A minibinder for a bacterial 2'-5' RNA ligase

The target is a bacterial 2'-5' RNA ligase, and its designed partner is a helical minibinder of 80 residues.

Target sequence: MIKRCIMIFPHFESGHVIDEIREKYDPLAHHVRPHITLVFPFESNITSEMLKEHITNVLSEFKPFELVLSSITPSINFGRYLFLNVAKGSEEIIKIHRKLYSGILEEYYPRWLIGNKFMPHMTVGSFNDEDIFIKAINDTKHFYDSFKTIVNKVSVEIIDENEDSIIENDISF

Starting binder sequence: SNEEEVRRLLRVIAEVFGRLPKVGPNFVMAVRQHLDNRVAVLQARGRLVGVEEIVEALEELFGPNDPVFLKLRAALRAAQ

Backbone model:
Amino acid sequence: MIKRCIMIFPHFESGHVIDEIREKYDPLAHHVRPHITLVFPFESNITSEMLKEHITNVLSEFKPFELVLSSITPSINFGRYLFLNVAKGSEEIIKIHRKLYSGILEEYYPRWLIGNKFMPHMTVGSFNDEDIFIKAINDTKHFYDSFKTIVNKVSVEIIDENEDSIIENDISF
Amino acid sequence: SNEEEVRRLLRVIAEVFGRLPKVGPNFVMAVRQHLDNRVAVLQARGRLVGVEEIVEALEELFGPNDPVFLKLRAALRAAQ
């Protein structure tokens, strides 16, 4: 059984600004690149080749699309997270997310997502301390930068038993 | 009060989530909405909500063998 995620690793001309925010607020800043999750962690015996074929087939129905990220908002009343929101491109991401959970991946749709909306986002902060979280909210509520790129690939991440993260495949469309 | 106890148990859950990789708004909101609904149903029936009621609600959401559920159950029972 191999544990995998499927995600977008967007590249932005001003991406260093996101890196600087994550350096301050995200404990994972040095462990994983800024990303948007499409398919949540799942364990399976699906081979790399079967998964690549599935993703390639799904992506054949889509064209490269514009992604705009803007505004940083906190999690609401549960956990302590800061999210960089998808201002443009969320409809395409949602459609890809739904199509990815067809065929060989259909059985891996999370139980906790049934009856809930999938909301594309990028995590830029996570906090264990309430006072630090409140300060970070105040420091980022007037963050007006916008990040624009074209999404033309999807990535498969493997997570091993030691929680190490490696990119297994990049699939272009 | 029971409201204070429920808030305490939600804090235990939030602390576990802070240690999990790739937790995002979809996951957090789904868990919170499910717990709020189950707590509301129990309170409307005059029931006090404690650790085992929260554990039961999480089992409904995740299933009994889900690794996240097992971690949450352990943390909640240790906090009794």

The site is rich in aromatic side chains. In the starting model, target Phe78 lies against the binder's first and second helices, and target Trp112 against the second and third. The beginning of the second helix meets target Phe83, Phe118, Met119 and His121, while the loop before it reaches target Glu157.

All structures and binding effects described here are computed, and none has been measured in the laboratory. Each mutant is made from, and compared with, the working design, meaning the best binder up to that point.

1. The mutation p.Ile13Val reduces predicted binding. Ile13, in the binder's first helix, rests against target Phe78. Valine is shorter by a carbon and may cover that ring less well, but the mutant cannot be placed reliably on the target, so this remains an inference. The starting sequence stays as the working design.

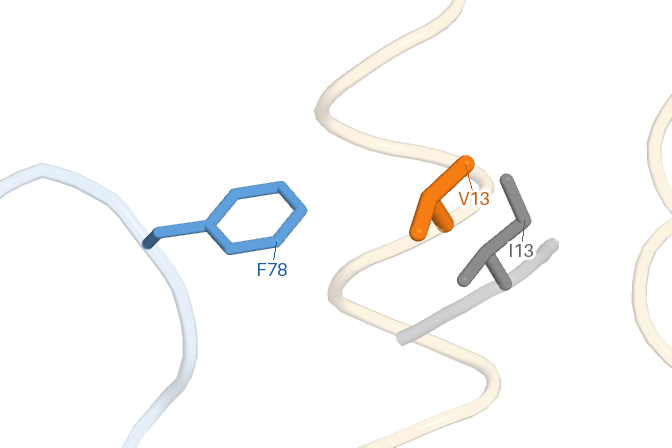
Binder mutation p.Ile13Val beside target Phe78, with the old side chain in gray, the new one in orange and the target in blue. Only one of the repeated predictions is pictured each time, with dashes for its possible hydrogen bonds; the text goes by what most predictions agree on, which may be fewer bonds.

2. With p.Gly18Asn, predicted binding is weaker. The backbone of Gly18, in the first helix, forms a hydrogen bond to target Tyr81. Glycine allows a close approach that a side chain could obstruct, although the mutant's position is too uncertain to confirm any crowding. Gly18 is kept.

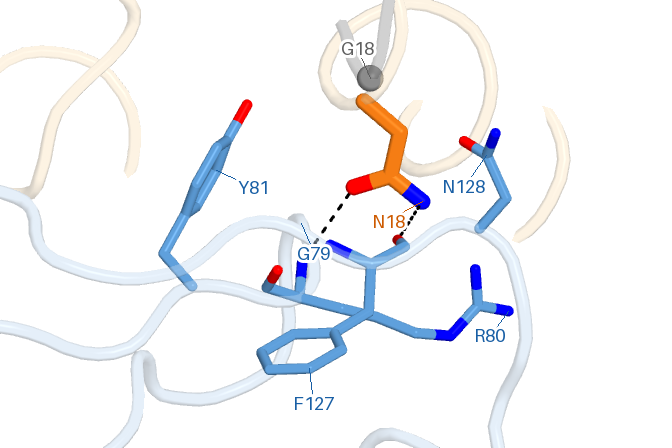
The p.Gly18Asn site with target Gly79, Arg80, Tyr81, Phe127 and Asn128.

3. In the second helix, p.Phe27Thr leaves predicted binding essentially unchanged. Threonine touches target Trp112 as phenylalanine does, which suggests that this contact needs no aromatic partner. Elsewhere, binder Asn26 gains contact with Trp112, while binder Val23 loses contact with target Tyr81. The mutation is not carried forward.

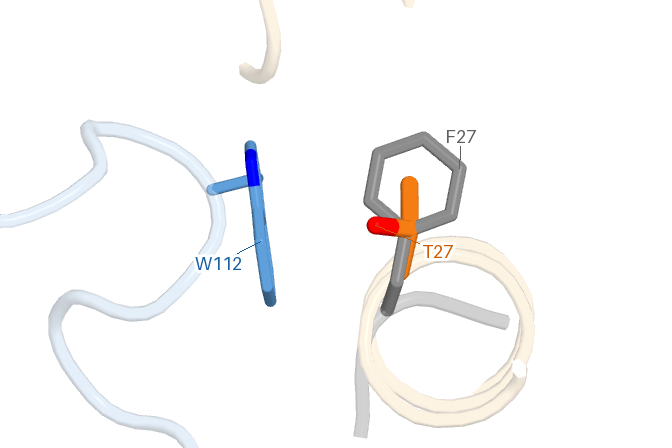
Mutation p.Phe27Thr next to target Trp112.

4. The modelled interface deteriorates with p.Glu60Lys. Glu60, in the third helix, hydrogen-bonds through its backbone to target Arg111. Lysine has the same backbone groups, so the cost may come from putting a positive charge in the region of that arginine. No dependable model of the complex is available to check this, and Glu60 stays.

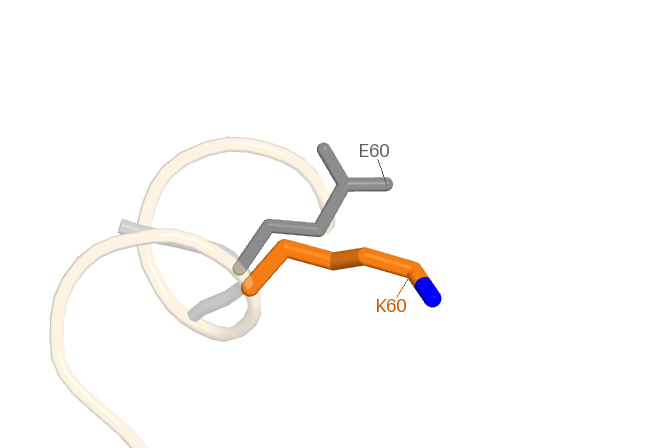
Mutation p.Glu60Lys superimposed on the earlier design's pose, with no target residue near enough to be drawn.

5. Predicted binding is reduced by p.Leu35Phe. Leu35, in the second helix, has no consistent contact with the target at this stage, and the mutant adopts no well-defined binding mode. The contacts therefore do not explain the loss, though a rigid ring might disturb the binder's own packing. Leucine is retained.

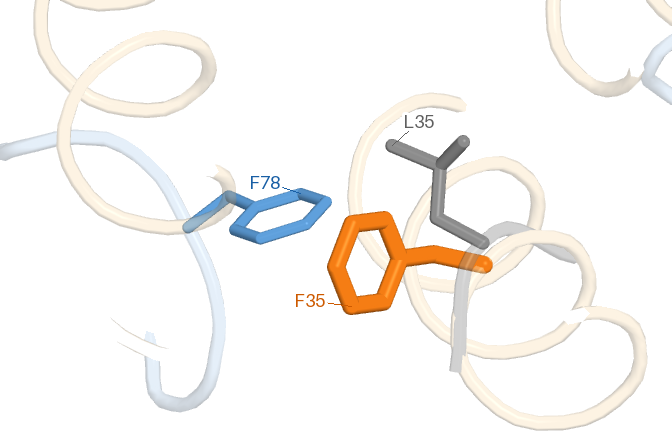
Mutation p.Leu35Phe with target Phe78.

6. At the same position, p.Leu35Lys gives weaker predicted binding and is set aside. There is again no stable target contact to lose, and the mutant's placement is uncertain. Lysine may be unfavorable because it brings a charge into surroundings suited to a hydrocarbon chain.

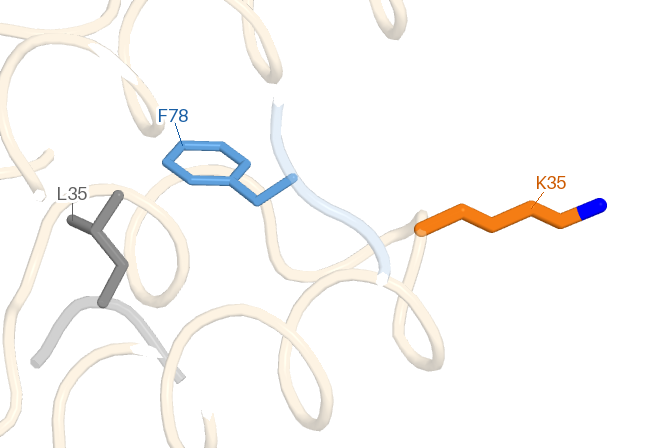
Mutation p.Leu35Lys overlaid on the earlier design's pose, with target Phe78.

7. The p.Asn26Tyr mutant shows reduced predicted binding. Near the start of the second helix, Asn26 sits against target Phe118 and Met119 and hydrogen-bonds to the Met119 backbone. A compact amide suits such a partner, whereas tyrosine holds its polar group much farther out and probably cannot reproduce the geometry. The mutant complex is poorly defined, and Asn26 remains.

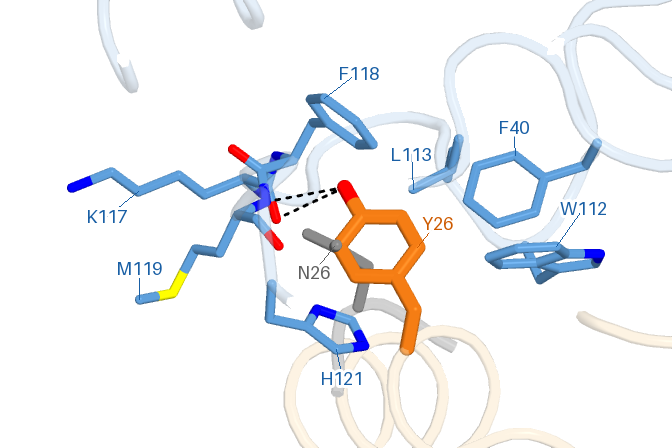
Mutation p.Asn26Tyr among target residues including Phe40, Trp112, Phe118, Met119 and His121.

8. With p.Phe17Arg, the modelled interface deteriorates. Phe17, in the first helix, lies against target Phe78, and its backbone hydrogen-bonds to target Tyr81. Arginine presumably serves this nonpolar contact poorly because its charged group is costly to remove from water, though where the mutant sits is unclear. Phenylalanine is kept.

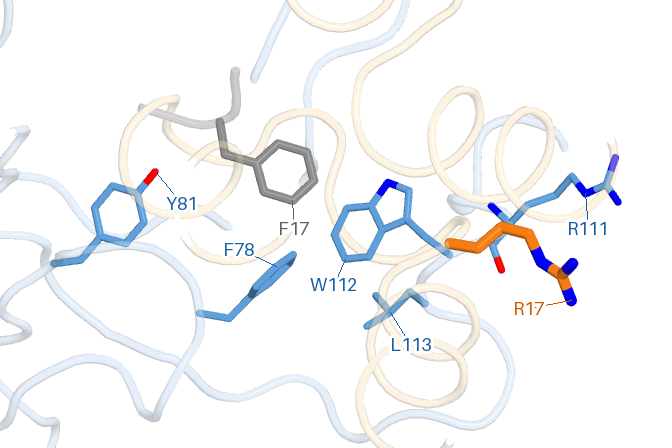
Mutation p.Phe17Arg laid over the earlier design's pose, with target Phe78, Tyr81, Arg111, Trp112 and Leu113.

9. Together, p.Arg32Asn and p.Glu60Arg weaken predicted binding. Arg32, in the second helix, lies along target Asn77 and Phe78 and hydrogen-bonds to the Asn77 backbone, which the shorter asparagine may not reach. Arginine at binder position 60 repeats the charge reversal of mutant 4. The pair yields no trustworthy bound structure, and the loss cannot be assigned to either mutation. Neither is kept.

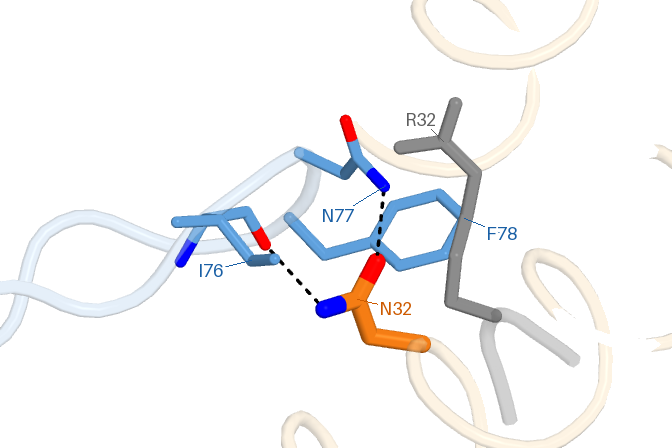
Mutation p.Arg32Asn with target Ile76, Asn77 and Phe78.

10. When p.Ala14Ser is combined with p.Asn26Tyr, predicted binding is reduced. Ala14, in the first helix, only grazes target Phe78 and Gly79, and the mutant's contacts cannot be read with confidence. Tyrosine at binder position 26 is unfavorable alone and could account for the result, leaving the effect of serine unknown. The working design is still the starting sequence.

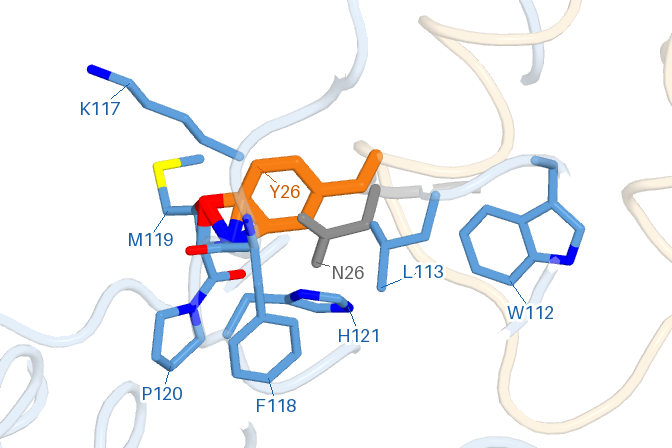
Mutation p.Asn26Tyr in the double mutant, with target residues including Trp112, Phe118, Met119, Pro120 and His121.

11. The pair p.Leu10Tyr and p.Gly24Asp improves predicted binding. In the first helix, Tyr10 maintains leucine's contact with target Phe78, now with an aromatic ring. In the loop, Gly24 only brushes target Phe83 and His121, whereas Asp24 rests on target Phe40. Aspartate just ahead of a helix can also stabilize its first turn, which may help here.

Nearby, binder Asn26 gains contact with target Phe40 and Trp112, and binder Val28 with target Asn77. Binder Lys22 and Phe62 part from target Met7 and Trp112, respectively, and binder Arg32 loses its hydrogen bond to Asn77. Neither mutation is tested alone, so the credit belongs to the pair, and both enter the working design.

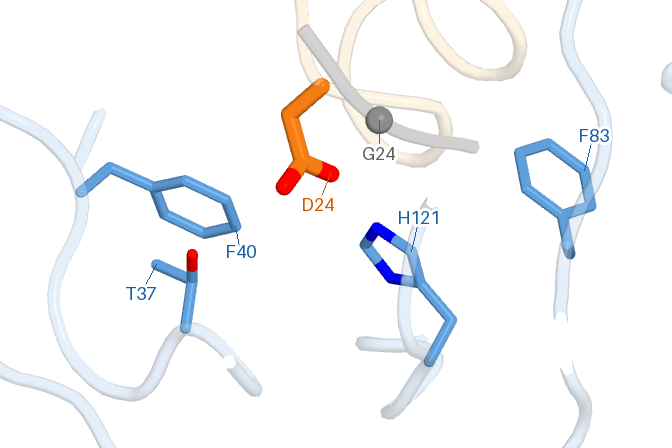
Mutation p.Gly24Asp with target Thr37, Phe40, Phe83 and His121.

12. With p.Lys22Arg, predicted binding is much stronger. In the working design, this loop lysine touches target Leu28 and forms a salt bridge with target Glu157. Arginine keeps that bridge, pairs with target Glu163 as well, hydrogen-bonds to the Glu163 backbone and lies against target Ile159. The charge is the same, so the gain probably comes from the longer reach and broad guanidinium group, which can donate hydrogen bonds in several directions. Arg22 joins the working design.

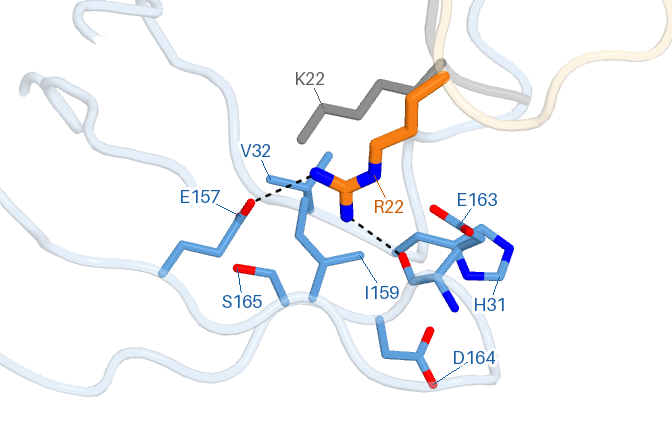
Mutation p.Lys22Arg with target residues including His31, Val32, Glu157, Ile159 and Glu163.

13. The mutation p.Arg22Asn greatly reduces predicted binding. Asparagine touches only target Leu28, giving up the interactions with Glu157, Ile159 and Glu163. A short, neutral side chain appears unable to span this acidic patch, and a new contact between binder Ala30 and target Asn116 does not compensate. Arg22 stays.

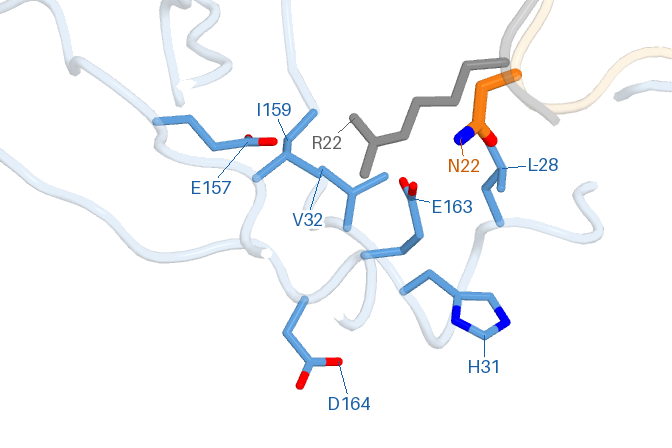
Mutation p.Arg22Asn with target residues including Leu28, Glu157, Ile159 and Glu163.

14. With p.Phe27Met, the modelled interface improves. Both side chains lie against target Trp112. Elsewhere, binder Pro25 gains contact with target Tyr81, and the backbone of binder Leu61 loses a hydrogen bond to target Arg111. These shifts do not clearly explain the gain, but flexible, nonpolar methionine may fit the indole ring better than rigid phenylalanine or short threonine. Met27 is carried forward.

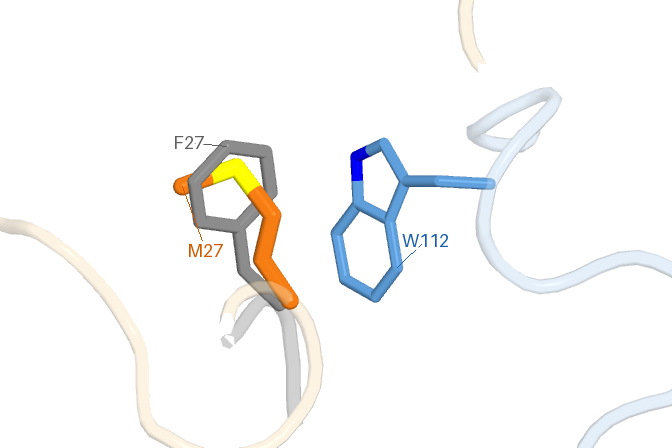
Mutation p.Phe27Met next to target Trp112.

15. After p.Leu35Met, predicted binding is about the same. Leu35 now touches target Phe78 in the working design, and methionine does likewise. The position seems to suit nonpolar, nonaromatic chains, although phenylalanine and lysine were tried only in the starting sequence. The working design keeps leucine.

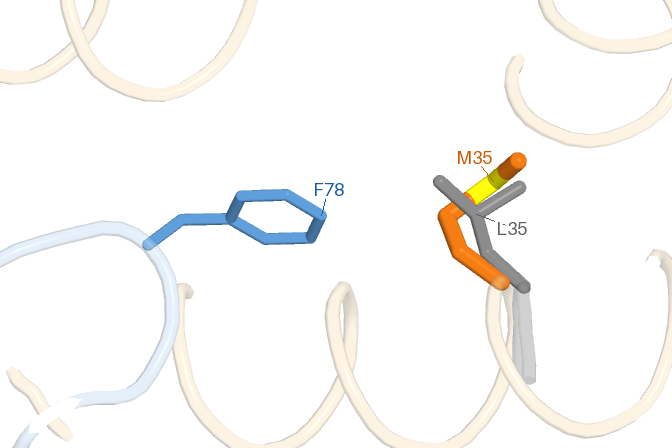
Mutation p.Leu35Met with target Phe78.

16. In the third helix, p.Leu61Tyr makes predicted binding much weaker. Leu61 rests against target Trp112, and their backbones share a hydrogen bond. Tyrosine still touches Trp112 and hydrogen-bonds to its backbone, but binder Ala14, Val28 and Phe62 lose contact with target Phe78, Asn77 and Trp112, respectively. Losses across all three helices suggest that the larger ring shifts the way the binder sits. Leu61 is retained.

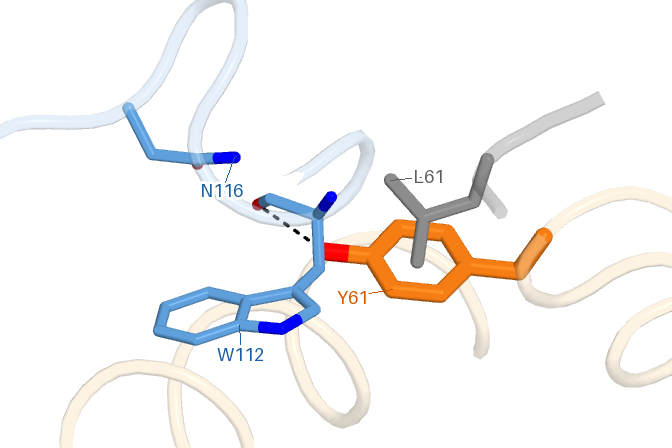
Mutation p.Leu61Tyr with target Trp112 and Asn116.

17. With p.Glu60Pro, the modelled interface deteriorates sharply. The backbone hydrogen bond to target Arg111 disappears, and proline makes no lasting contact in its place. Binder Tyr10, Ile13 and Ala14 all separate from target Phe78. Binder Met29 gains contact with that ring, and binder Asn26 and Arg32 form hydrogen bonds to target His121 and the Asn77 backbone, respectively, without offsetting the loss. Proline lacks an amide hydrogen and probably distorts the third helix, repositioning the binder. Glu60 remains.

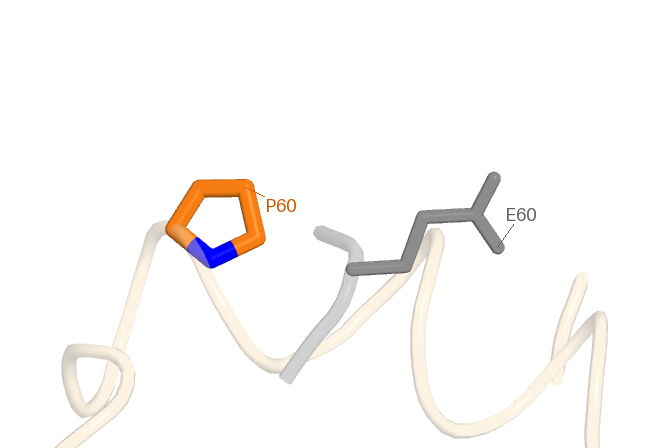
Mutation p.Glu60Pro with the earlier binder superimposed on the new pose and no target residue near enough to be drawn.

18. Applied to the present working design, p.Ile13Val leaves predicted binding essentially unchanged. Valine preserves isoleucine's contact with target Phe78. The same mutation is unfavorable in mutant 1, so the interactions acquired since may make the interface more tolerant of a shorter side chain. Isoleucine is kept.

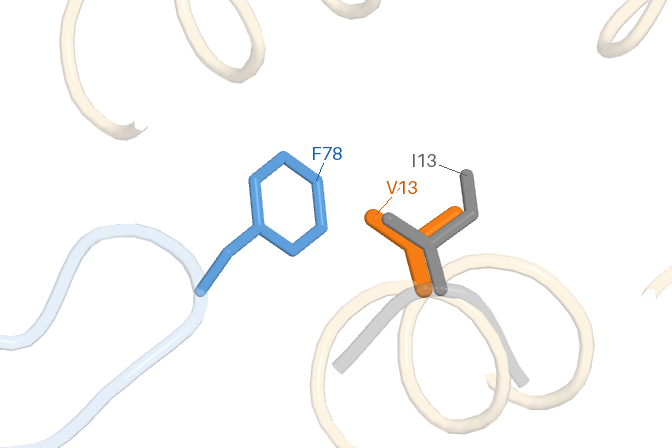
Mutation p.Ile13Val beside target Phe78.

The best design overall is mutant 14, which carries p.Leu10Tyr, p.Lys22Arg, p.Gly24Asp and p.Phe27Met. Its predicted binding is much stronger than that of the starting binder, and its interface is modelled with confidence.

Final binder sequence: SNEEEVRRLYRVIAEVFGRLPRVDPNMVMAVRQHLDNRVAVLQARGRLVGVEEIVEALEELFGPNDPVFLKLRAALRAAQ

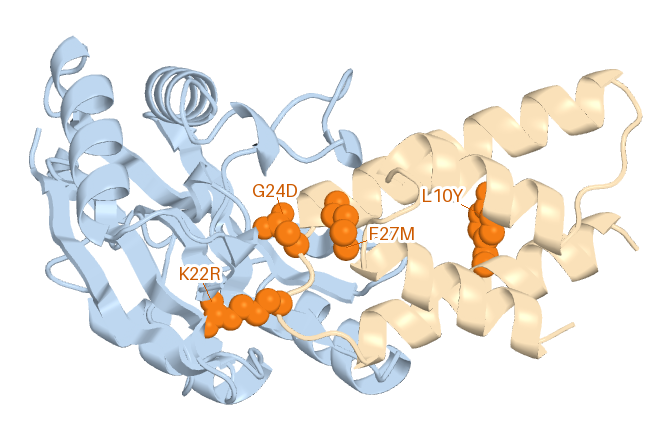
The whole final complex, with the target in pale blue, the binder in pale orange and the side chains that differ from the start as orange spheres.

The predictions favor a binder that engages an acidic patch while covering the target's aromatic side chains. The clearest preference is for arginine at binder position 22, where it reaches target Glu157 and Glu163. Lysine and asparagine both fare far less well.

Target Phe78 is best served by a largely nonpolar face that includes binder Tyr10, Ile13, Ala14, Phe17, Val28, Val31 and Leu35. In the final design, this face tolerates valine at 13 or methionine at 35. Against target Trp112, the models prefer methionine at binder position 27 and leucine at 61, alongside Ala30 and Phe62. Binder Asn26 supplies a compact hydrogen-bonding partner for the backbone of target Met119, and binder Asp24, against target Phe40, is favored in combination with Tyr10.

The predictions argue against aromatic bulk at binder positions 26, 35 and 61, positive charge at 17, 35 and 60, asparagine in place of Gly18, and proline at position 60 in the third helix.